# Nanobody design against a Leptospira tetratricopeptide repeat protein

The starting design was a 118-residue nanobody (VHH) that sat across helices and loops of its target, a tetratricopeptide repeat protein from Leptospira.

Target sequence: MFRIAEEAYKDRRFYKAAESLRNFLVLYPGNSKKNRVLSLLKDCFLKLDRPEKALEVSLDLYKMEPTGEFGLESYLEAGRLLAKMGEIDQAKQIFSSICRQSYSRAMAEKAALEFSGIDLLSDGEESSPEGESCREK

Starting nanobody: EVQLVESGGGLVQPGGSLRLSCTASGMTSSDNAMGWYRQAPGNQRELAATITSEGNTNYADSVKGRFTISRDKNTVYLQMNSLKPEDTAVYYCHLAEIPSLLDPEFYWGQGTQVTVSS

Predicted complex (target, then binder):
């Protein structure tokens, strides 16, 4: 089943790939490939221009490893997706949360850049009324 | 109020073993991760091991194969085998509650000293 989804993905049949990956998650909920399945499912939804579905998957990936860099990368992607969808305040909340988790300097720096980038895109007068850093809540 | 009660630290020789335990009380979310981070003098606090409420584990590369994390409801255990001098650190129990994926809450224990001395 996972190989069927991978072949469909390689053939750019993203809807079929996503369907197969969802069926895999239902049939094998504790399988060791769960991270790979969810990652590929997220990519399928991005290819299908379904950012709301990709967001759901990104949050599921974060929930699986909320203290690891893989999970934090997925949470960062969730913030990027929210920003792309126009949910700026929610995106800032996510980037701020990652930034305050100083246990990964690399992830904190990525989140700080994303946080600052949103302020620049949101117009200087409204983007940061407090002049807040990503470490402030 | 969330409280984390730690036990099990101490002094051991290289190659020795210790078992840490931590019990969380006052939790408000069934979606969470518990485990340990550690901090040696002059270093940043770093991941040692965590386990989610669903049983997903995460280990630092430096402890894989030597440390085993397990969990029984709100109590988490870290079995530390084949201890090395570089494992010497204060080990902090950690709880990440995820009541909303947009605003997780993080809690820390007081820390317990683990010393591996030749």
């Amino acid at each position: 089943m996972f190989r069927i989804a991978e072949e469909a993905y390689k053939d750019r049949r993203f809807y079929k790939a996503a369907e197969s990956l969802r069926n895999f998650l239902v049939l094998y909920p504790g399988n060791s490939k769960k991270n790979r399945v969810l990652s590929l499912l997220k990519d399928c939804f991005l290819k299908l221009d379904r950012p709301e579905k990709a967001l759901e998957v990104s949050l599921d990936l974060y929930k699986m490893e909320p203290t690891g860099e893989f999970g934090l990368e997925s949470y960062l992607e969730a913030g990027r997706l929210l920003a792309k969808m126009g949910e700026i305040d929610q995106a800032k909340q996510i980037f701020s949360s990652i930034c305050r988790q100083s246990y990964s300097r690399a992830m904190a720096e990525k989140a700080a850049l994303e946080f600052s980038g949103i302020d620049l895109l949101s117009d200087g007068e409204e983007s940061s009324p407090e002049g807040e850093s990503c470490r402030e809540k | 109020e969330v409280q984390l009660v730690e036990s099990g630290g101490g002094l051991v020789q290289p190659g020795g073993s210790l078992r840490l335990s931590c019990t969380a009380s006052g939790m408000t979310s069934s979606d969470n991760a518990m485990g340990w981070y550690r901090q040696a003098p002059g270093n940043q606090r770093e991941l040692a091991a965590t386990i989610t409420s669903e049983g997903n584990t995460n280990y630092a590369d430096s402890v894989k194969g030597r440390f085993t994390i397990s969990r029984d409801k709100n109590t988490v255990y870290l079995q530390m085998n084949s201890l090395k001098p570089e494992d010497t650190a204060v080990y902090y129990c950690h709880l990440a509650e995820i009541p909303s994926l947009l605003d997780p809450e993080f809690y820390w224990g007081q820390g317990t000293q683990v010393t591996v001395s030749s």

Residues are numbered sequentially along each chain, without an antibody scheme. All structures and binding outcomes here were computed, and none was measured.

In the binder's CDR3, L101 lay against target L59 and Y62, with its backbone hydrogen-bonded to Y75. Binder L102 touched target Q90 and I94, P104 touched S97, and both D103 and E105 formed salt bridges with K137. Binder A33 and I98 flanked target P66, while D31 paired with target K63. From the framework, Y37 hydrogen-bonded to the backbone of target T67 and joined W108 against target Y103.

Each variant was compared with the parent sequence, meaning the best design up to that point.

## 1. D31F + I98L + L101Y + E105D

This variant was predicted to bind worse and was dropped. It could not be placed reliably on the target, so its contacts are unknown. The edits removed the charge facing target K63, shortened the acid facing K137, and reshaped the side chains against P66, L59 and Y62. None can be blamed individually.

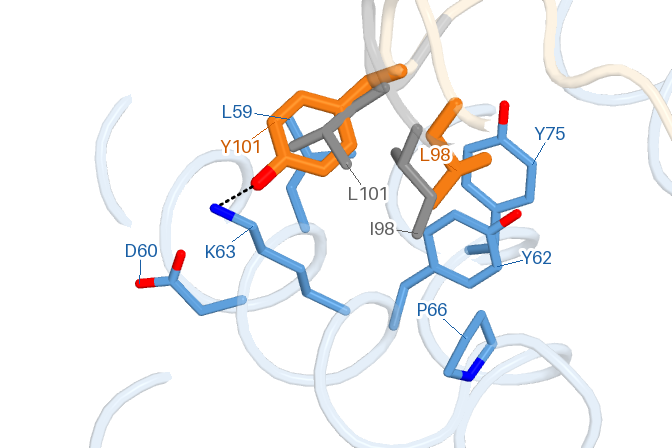
Binder edits L101Y and I98L near target L59, Y62, K63, P66 and Y75, with old side chains in gray, new ones in orange and target residues in blue. Throughout, dashed lines are the polar contacts of just the one model drawn; the text goes by what most predictions agree on, which may be fewer bonds.

## 2. A96V

A96V gave a large predicted gain and entered the parent sequence. In CDR3, alanine had only grazed target T67, whereas valine packed against it, probably filling a gap with its extra methyl groups. Binder P104 also gained contact with target Y75. The salt bridge from binder E105 to target K137 disappeared, suggesting that it was dispensable.

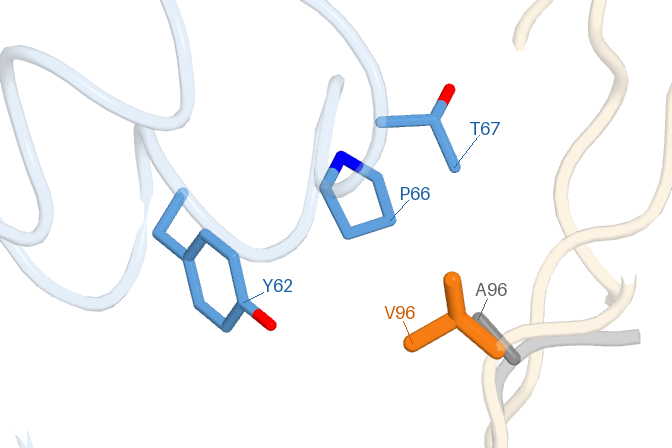
Binder edit A96V beside target Y62, P66 and T67.

## 3. P104M

Predicted affinity fell sharply with P104M, and the proline was retained. It had rested on target Y75 and S97, but the methionine variant yielded no dependable binding geometry. Proline restricts the backbone, so it may have held CDR3 in shape as well as supplying a compact contact surface.

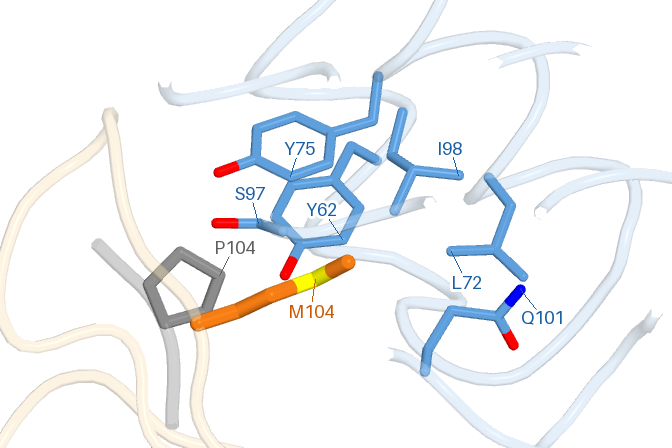
Binder edit P104M among target Y62, L72, Y75, S97, I98 and Q101.

## 4. L101I

With L101I the modelled interface improved, and the edit was carried forward. Isoleucine preserved the packing on target L59 and Y62 and the backbone hydrogen bond to Y75, and it also reached K63. Branching closer to the backbone apparently suited this patch, where the hydrocarbon stem of lysine can serve as a nonpolar surface.

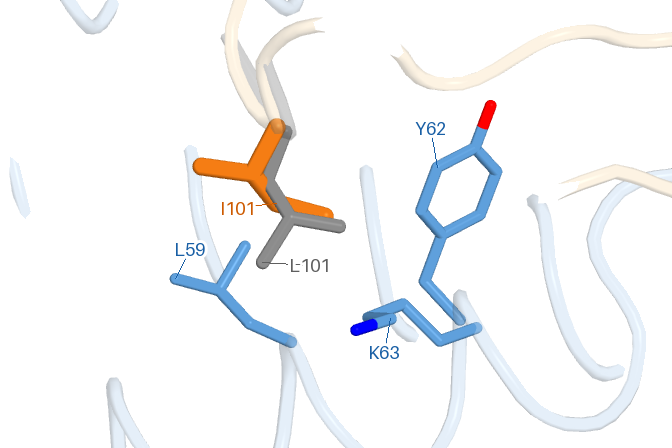
Binder edit L101I next to target L59, Y62 and K63.

## 5. V96Q

V96Q was predicted to be strongly deleterious and was discarded. Glutamine traded valine's contact with target T67 for a hydrogen bond to Y62 and packing on P66. Binder T52 also met P66, but hydrogen bonds from binder Y37 to target T67 and from binder N58 to target E65 were lost. The longer polar side chain seems to have unsettled the fit around this target loop.

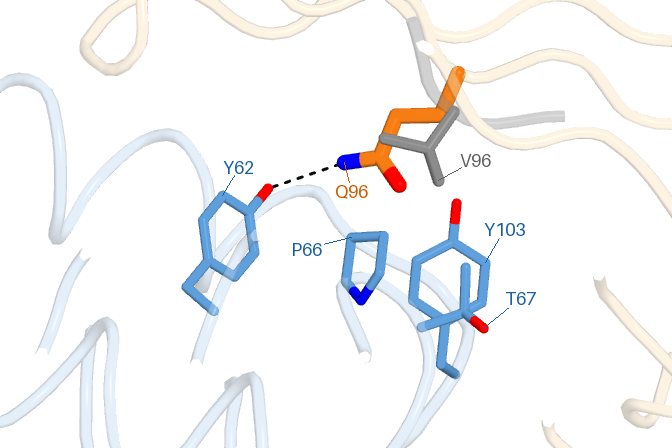
Binder edit V96Q with target Y62, P66, T67 and Y103.

## 6. D31V + A33M + D103E + F106W

Together these edits produced a predicted loss, leaving the parent sequence unchanged. In CDR1, V31 gave up the salt bridge to target K63, while M33 touched T67 as well as P66. In CDR3, E103 only brushed target Q93 and K137, and W106 lay on Q101 as phenylalanine had.

New hydrogen bonds joined binder N32 to the target K63 backbone and binder H94 to target Y103, but binder Y37 lost its bond to T67. That loss or the missing salt bridge may have mattered, though the edits' effects cannot be separated.

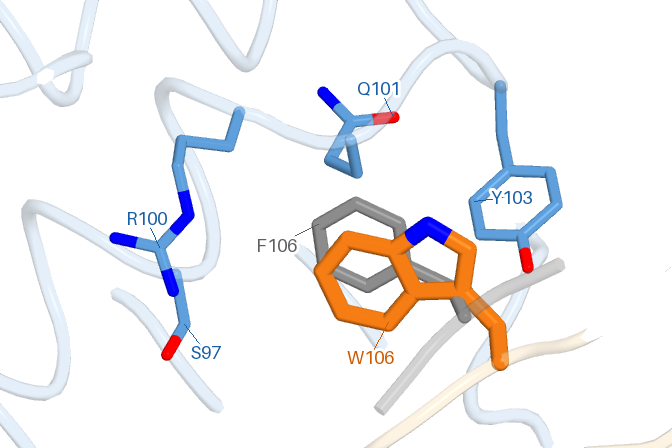
Binder edit F106W near target S97, R100, Q101 and Y103.

## 7. A33I

The modelled interface deteriorated markedly with A33I, so alanine stayed. Both side chains touched target P66, but with isoleucine, binder Y37 lost its hydrogen bond to target T67 and its packing on Y103, and binder N58 lost its bond to E65. New contacts from binder H94, V96 and I98 did not compensate. The added bulk probably kept the neighbouring residues from seating properly.

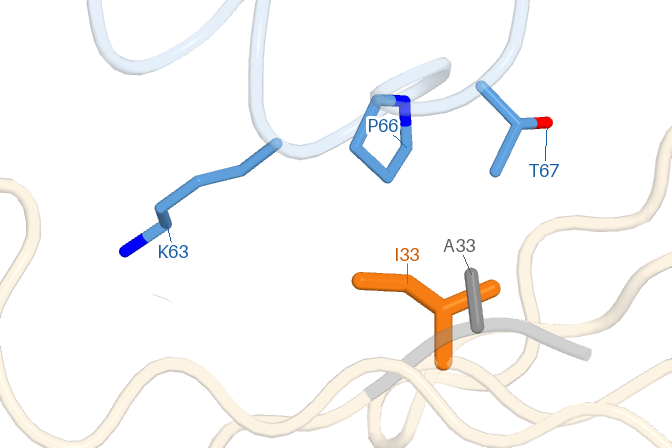
Binder edit A33I beside target K63, P66 and T67.

## 8. I101K

The I101K variant was predicted to bind worse and was set aside. Lysine left the patch formed by target L59, Y62 and K63, lost the backbone bond to Y75, and merely skimmed Q93. The binder shifted, breaking contacts made by its Y37 and N58 and bringing its E54 near both target K63 and the like-charged D60. A charged side chain appears poorly suited to replacing the hydrophobic one here.

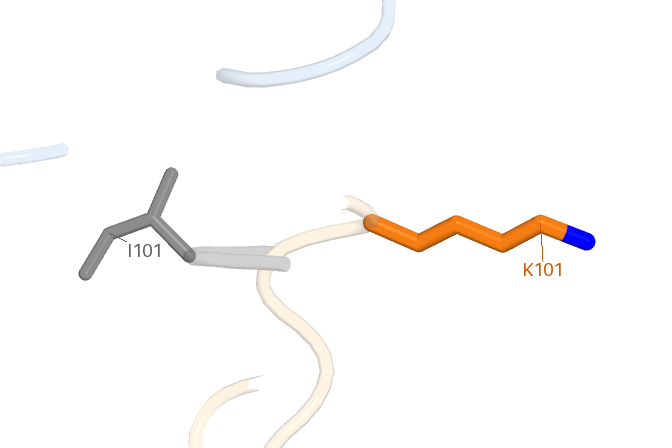
Binder edit I101K, with the old binder laid onto the new pose and no target residue near enough to draw.

## 9. L102I

Predicted affinity fell with L102I, and leucine was kept. Isoleucine still touched target Q90 and I94 but no longer packed against Q93. The swap that had helped at position 101 thus did not transfer next door, perhaps because this site needs bulk farther from the backbone.

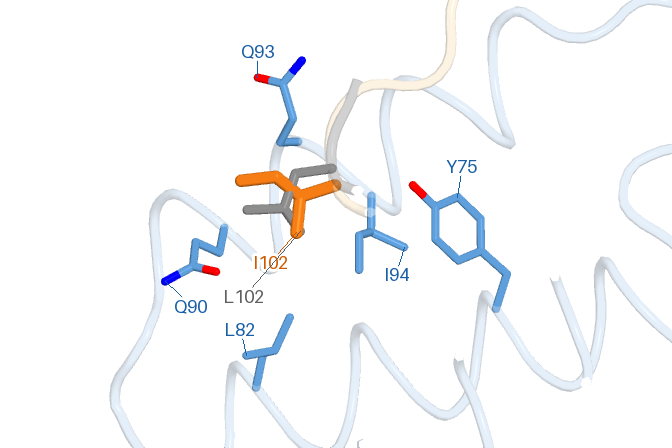
Binder edit L102I among target Y75, L82, Q90, Q93 and I94.

## 10. H94N

H94N was predicted to be beneficial and joined the parent sequence. At the base of CDR3, histidine had leaned on target T67, whereas asparagine both packed against target Y103 and hydrogen-bonded to it. Binder V96 also reached Y103, T52 met target M64, and the L102 backbone bonded to target S97. The smaller amide may have allowed closer seating around the tyrosine.

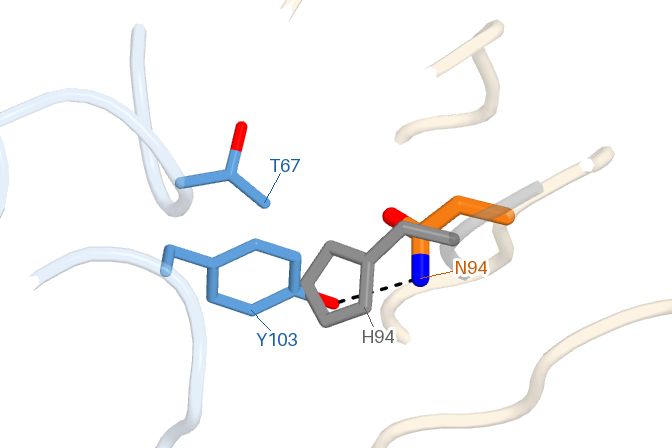
Binder edit H94N with target T67 and Y103.

## 11. L102F

L102F was predicted to be neutral and was not adopted. Phenylalanine kept leucine's contacts with target Q90, Q93 and I94 and the backbone bond to S97, and it extended to L82. The site apparently had room for a ring, but the extra contact brought no clear advantage.

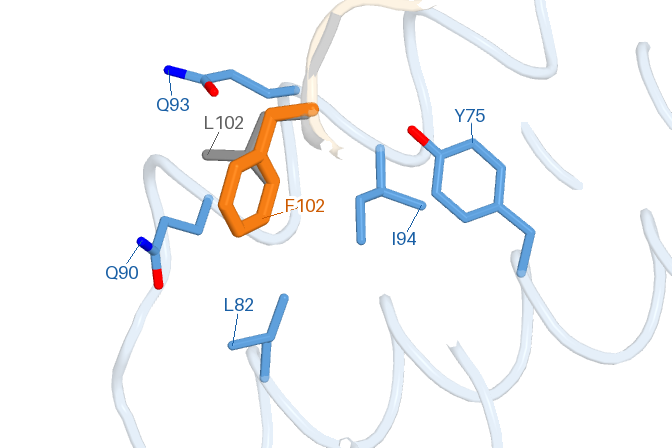
Binder edit L102F amid target Y75, L82, Q90, Q93 and I94.

## 12. L102G

A predicted loss followed L102G, which was rejected. Without a side chain, the position lost its packing on target Q90, Q93 and I94, and its backbone bonded to Q93 instead of S97. The binder moved, with its A33 going from target P66 to K63, its Y37 leaving Y103, and its N58 releasing E65. Leucine had probably helped to anchor the whole orientation.

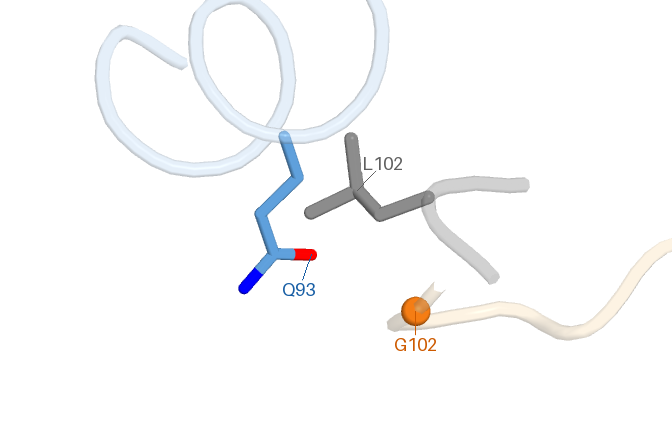
Binder edit L102G near target Q93, with the old binder laid onto the new pose.

## 13. N56V

Predicted affinity was essentially unchanged by N56V, and the parent sequence stood. In CDR2, valine packed on target M64, which asparagine had only brushed, but binder N58 lost its hydrogen bond to target E65. The two changes may have cancelled out.

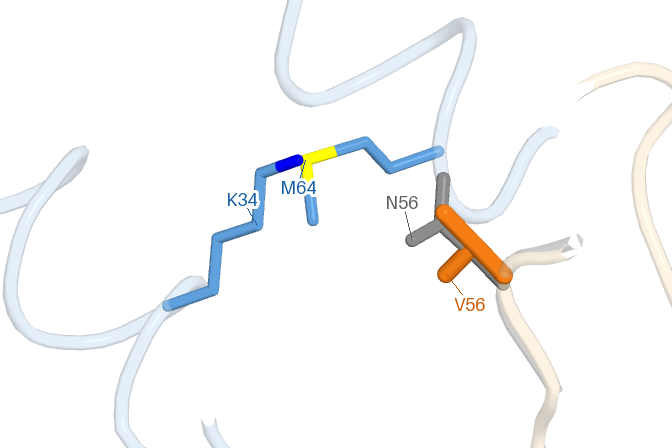
Binder edit N56V beside target K34 and M64.

## 14. L95Y

L95Y was predicted to be deleterious and was not kept. Leucine and tyrosine alike made only glancing contact with target Y103, and binder D31 gained packing on target K63. These contacts do not explain the result.

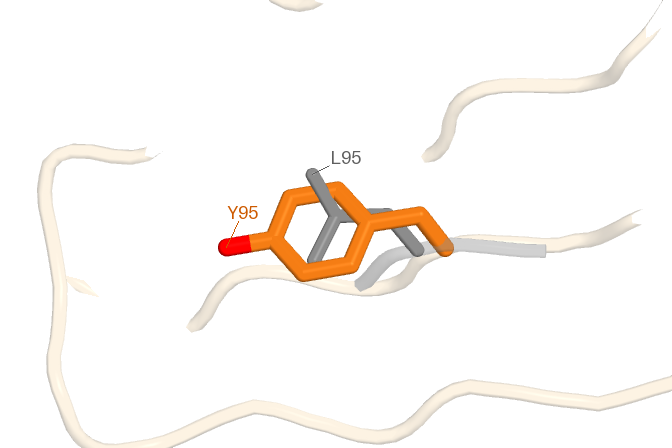
Binder edit L95Y, with no target residue close enough to appear.

## 15. V96S

V96S brought a large predicted loss, so valine remained. Serine only grazed target P66, T67 and Y103, where valine had packed on the latter two. Binder I98 gained contact with target Y62, while T52 left M64. Taken with the alanine and glutamine results, this suggests that position 96 needs a nonpolar side chain just large enough to fill the gap.

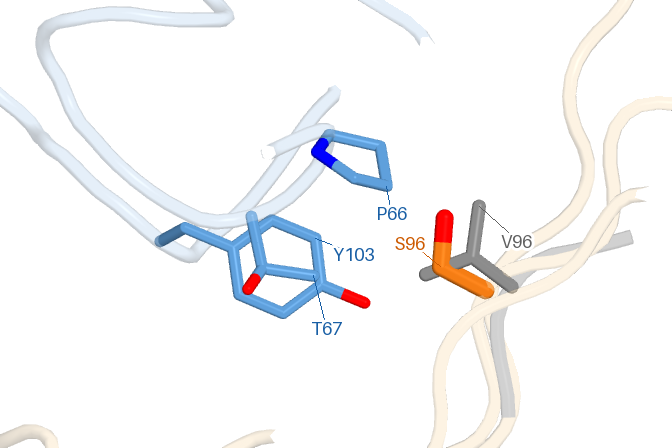
Binder edit V96S next to target P66, T67 and Y103.

## 16. T57I + N58R + S100N + E105Q

The modelled interface improved with this set, and all four edits were adopted. In CDR2, asparagine 58 had hydrogen-bonded to target E65. Arginine lay along that glutamate, formed a salt bridge with it and hydrogen-bonded to T67. Binder I98 gained packing on target K63, while T52 lost M64.

Positions 57, 100 and 105 had no persistent target contact before or after. The charge pairing of R58 is a plausible explanation, but no variant tested it alone.

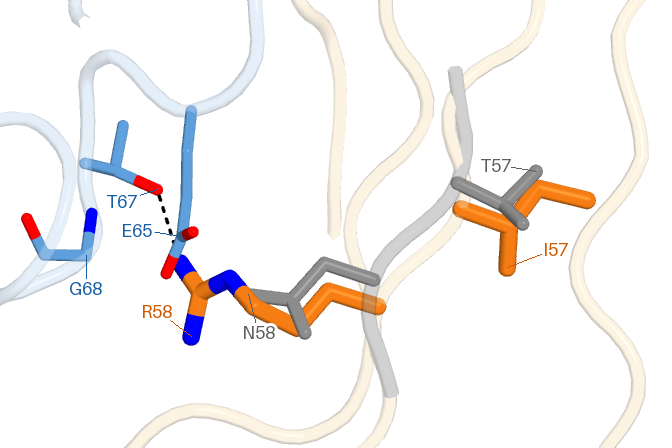
Binder edits N58R and T57I near target E65, T67 and G68.

## The final design

Variant 16 was the best overall, carrying T57I + N58R + H94N + A96V + S100N + L101I + E105Q. It was predicted to bind far better than the starting design, and its interface was modelled with confidence.

Final nanobody: EVQLVESGGGLVQPGGSLRLSCTASGMTSSDNAMGWYRQAPGNQRELAATITSEGNIRYADSVKGRFTISRDKNTVYLQMNSLKPEDTAVYYCNLVEIPNILDPQFYWGQGTQVTVSS

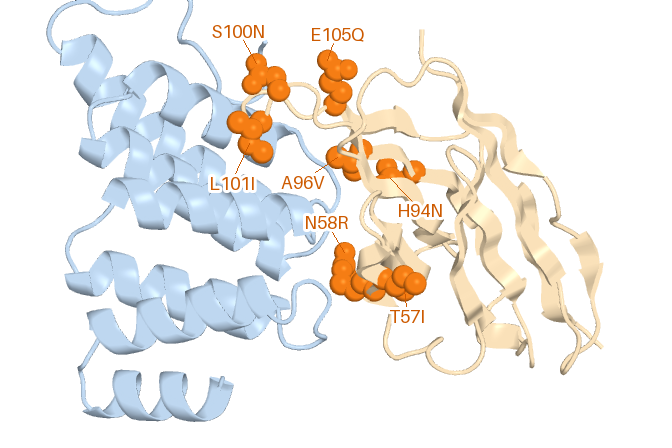
The whole final complex, with the target in pale blue, the binder in pale orange and side chains that differ from the start as orange spheres.

## What the target wants from a binder

Around the target's E65–T67 loop and Y103, the predictions favor a close fit: a small A33 against P66, a compact nonpolar V96, and an amide at binder position 94 to bond with Y103. Binder Y37, F106 and W108 supplied aromatic packing on Y103, and Y37 also bonded to T67. Binder D31 and R58 complemented the charges of target K63 and E65, although neither was tested by a lone edit.

Along the helices, the predictions favor isoleucine at binder position 101 against target L59, Y62 and K63, leucine or phenylalanine at 102 against Q90, Q93 and I94, and proline at 104 against Y75 and S97.

They argue against isoleucine at 33, tyrosine at 95, polar side chains at 96, lysine at 101, isoleucine or glycine at 102, and methionine at 104. New contacts that came at the cost of the hydrogen bonds to target T67 and E65 brought no predicted gain.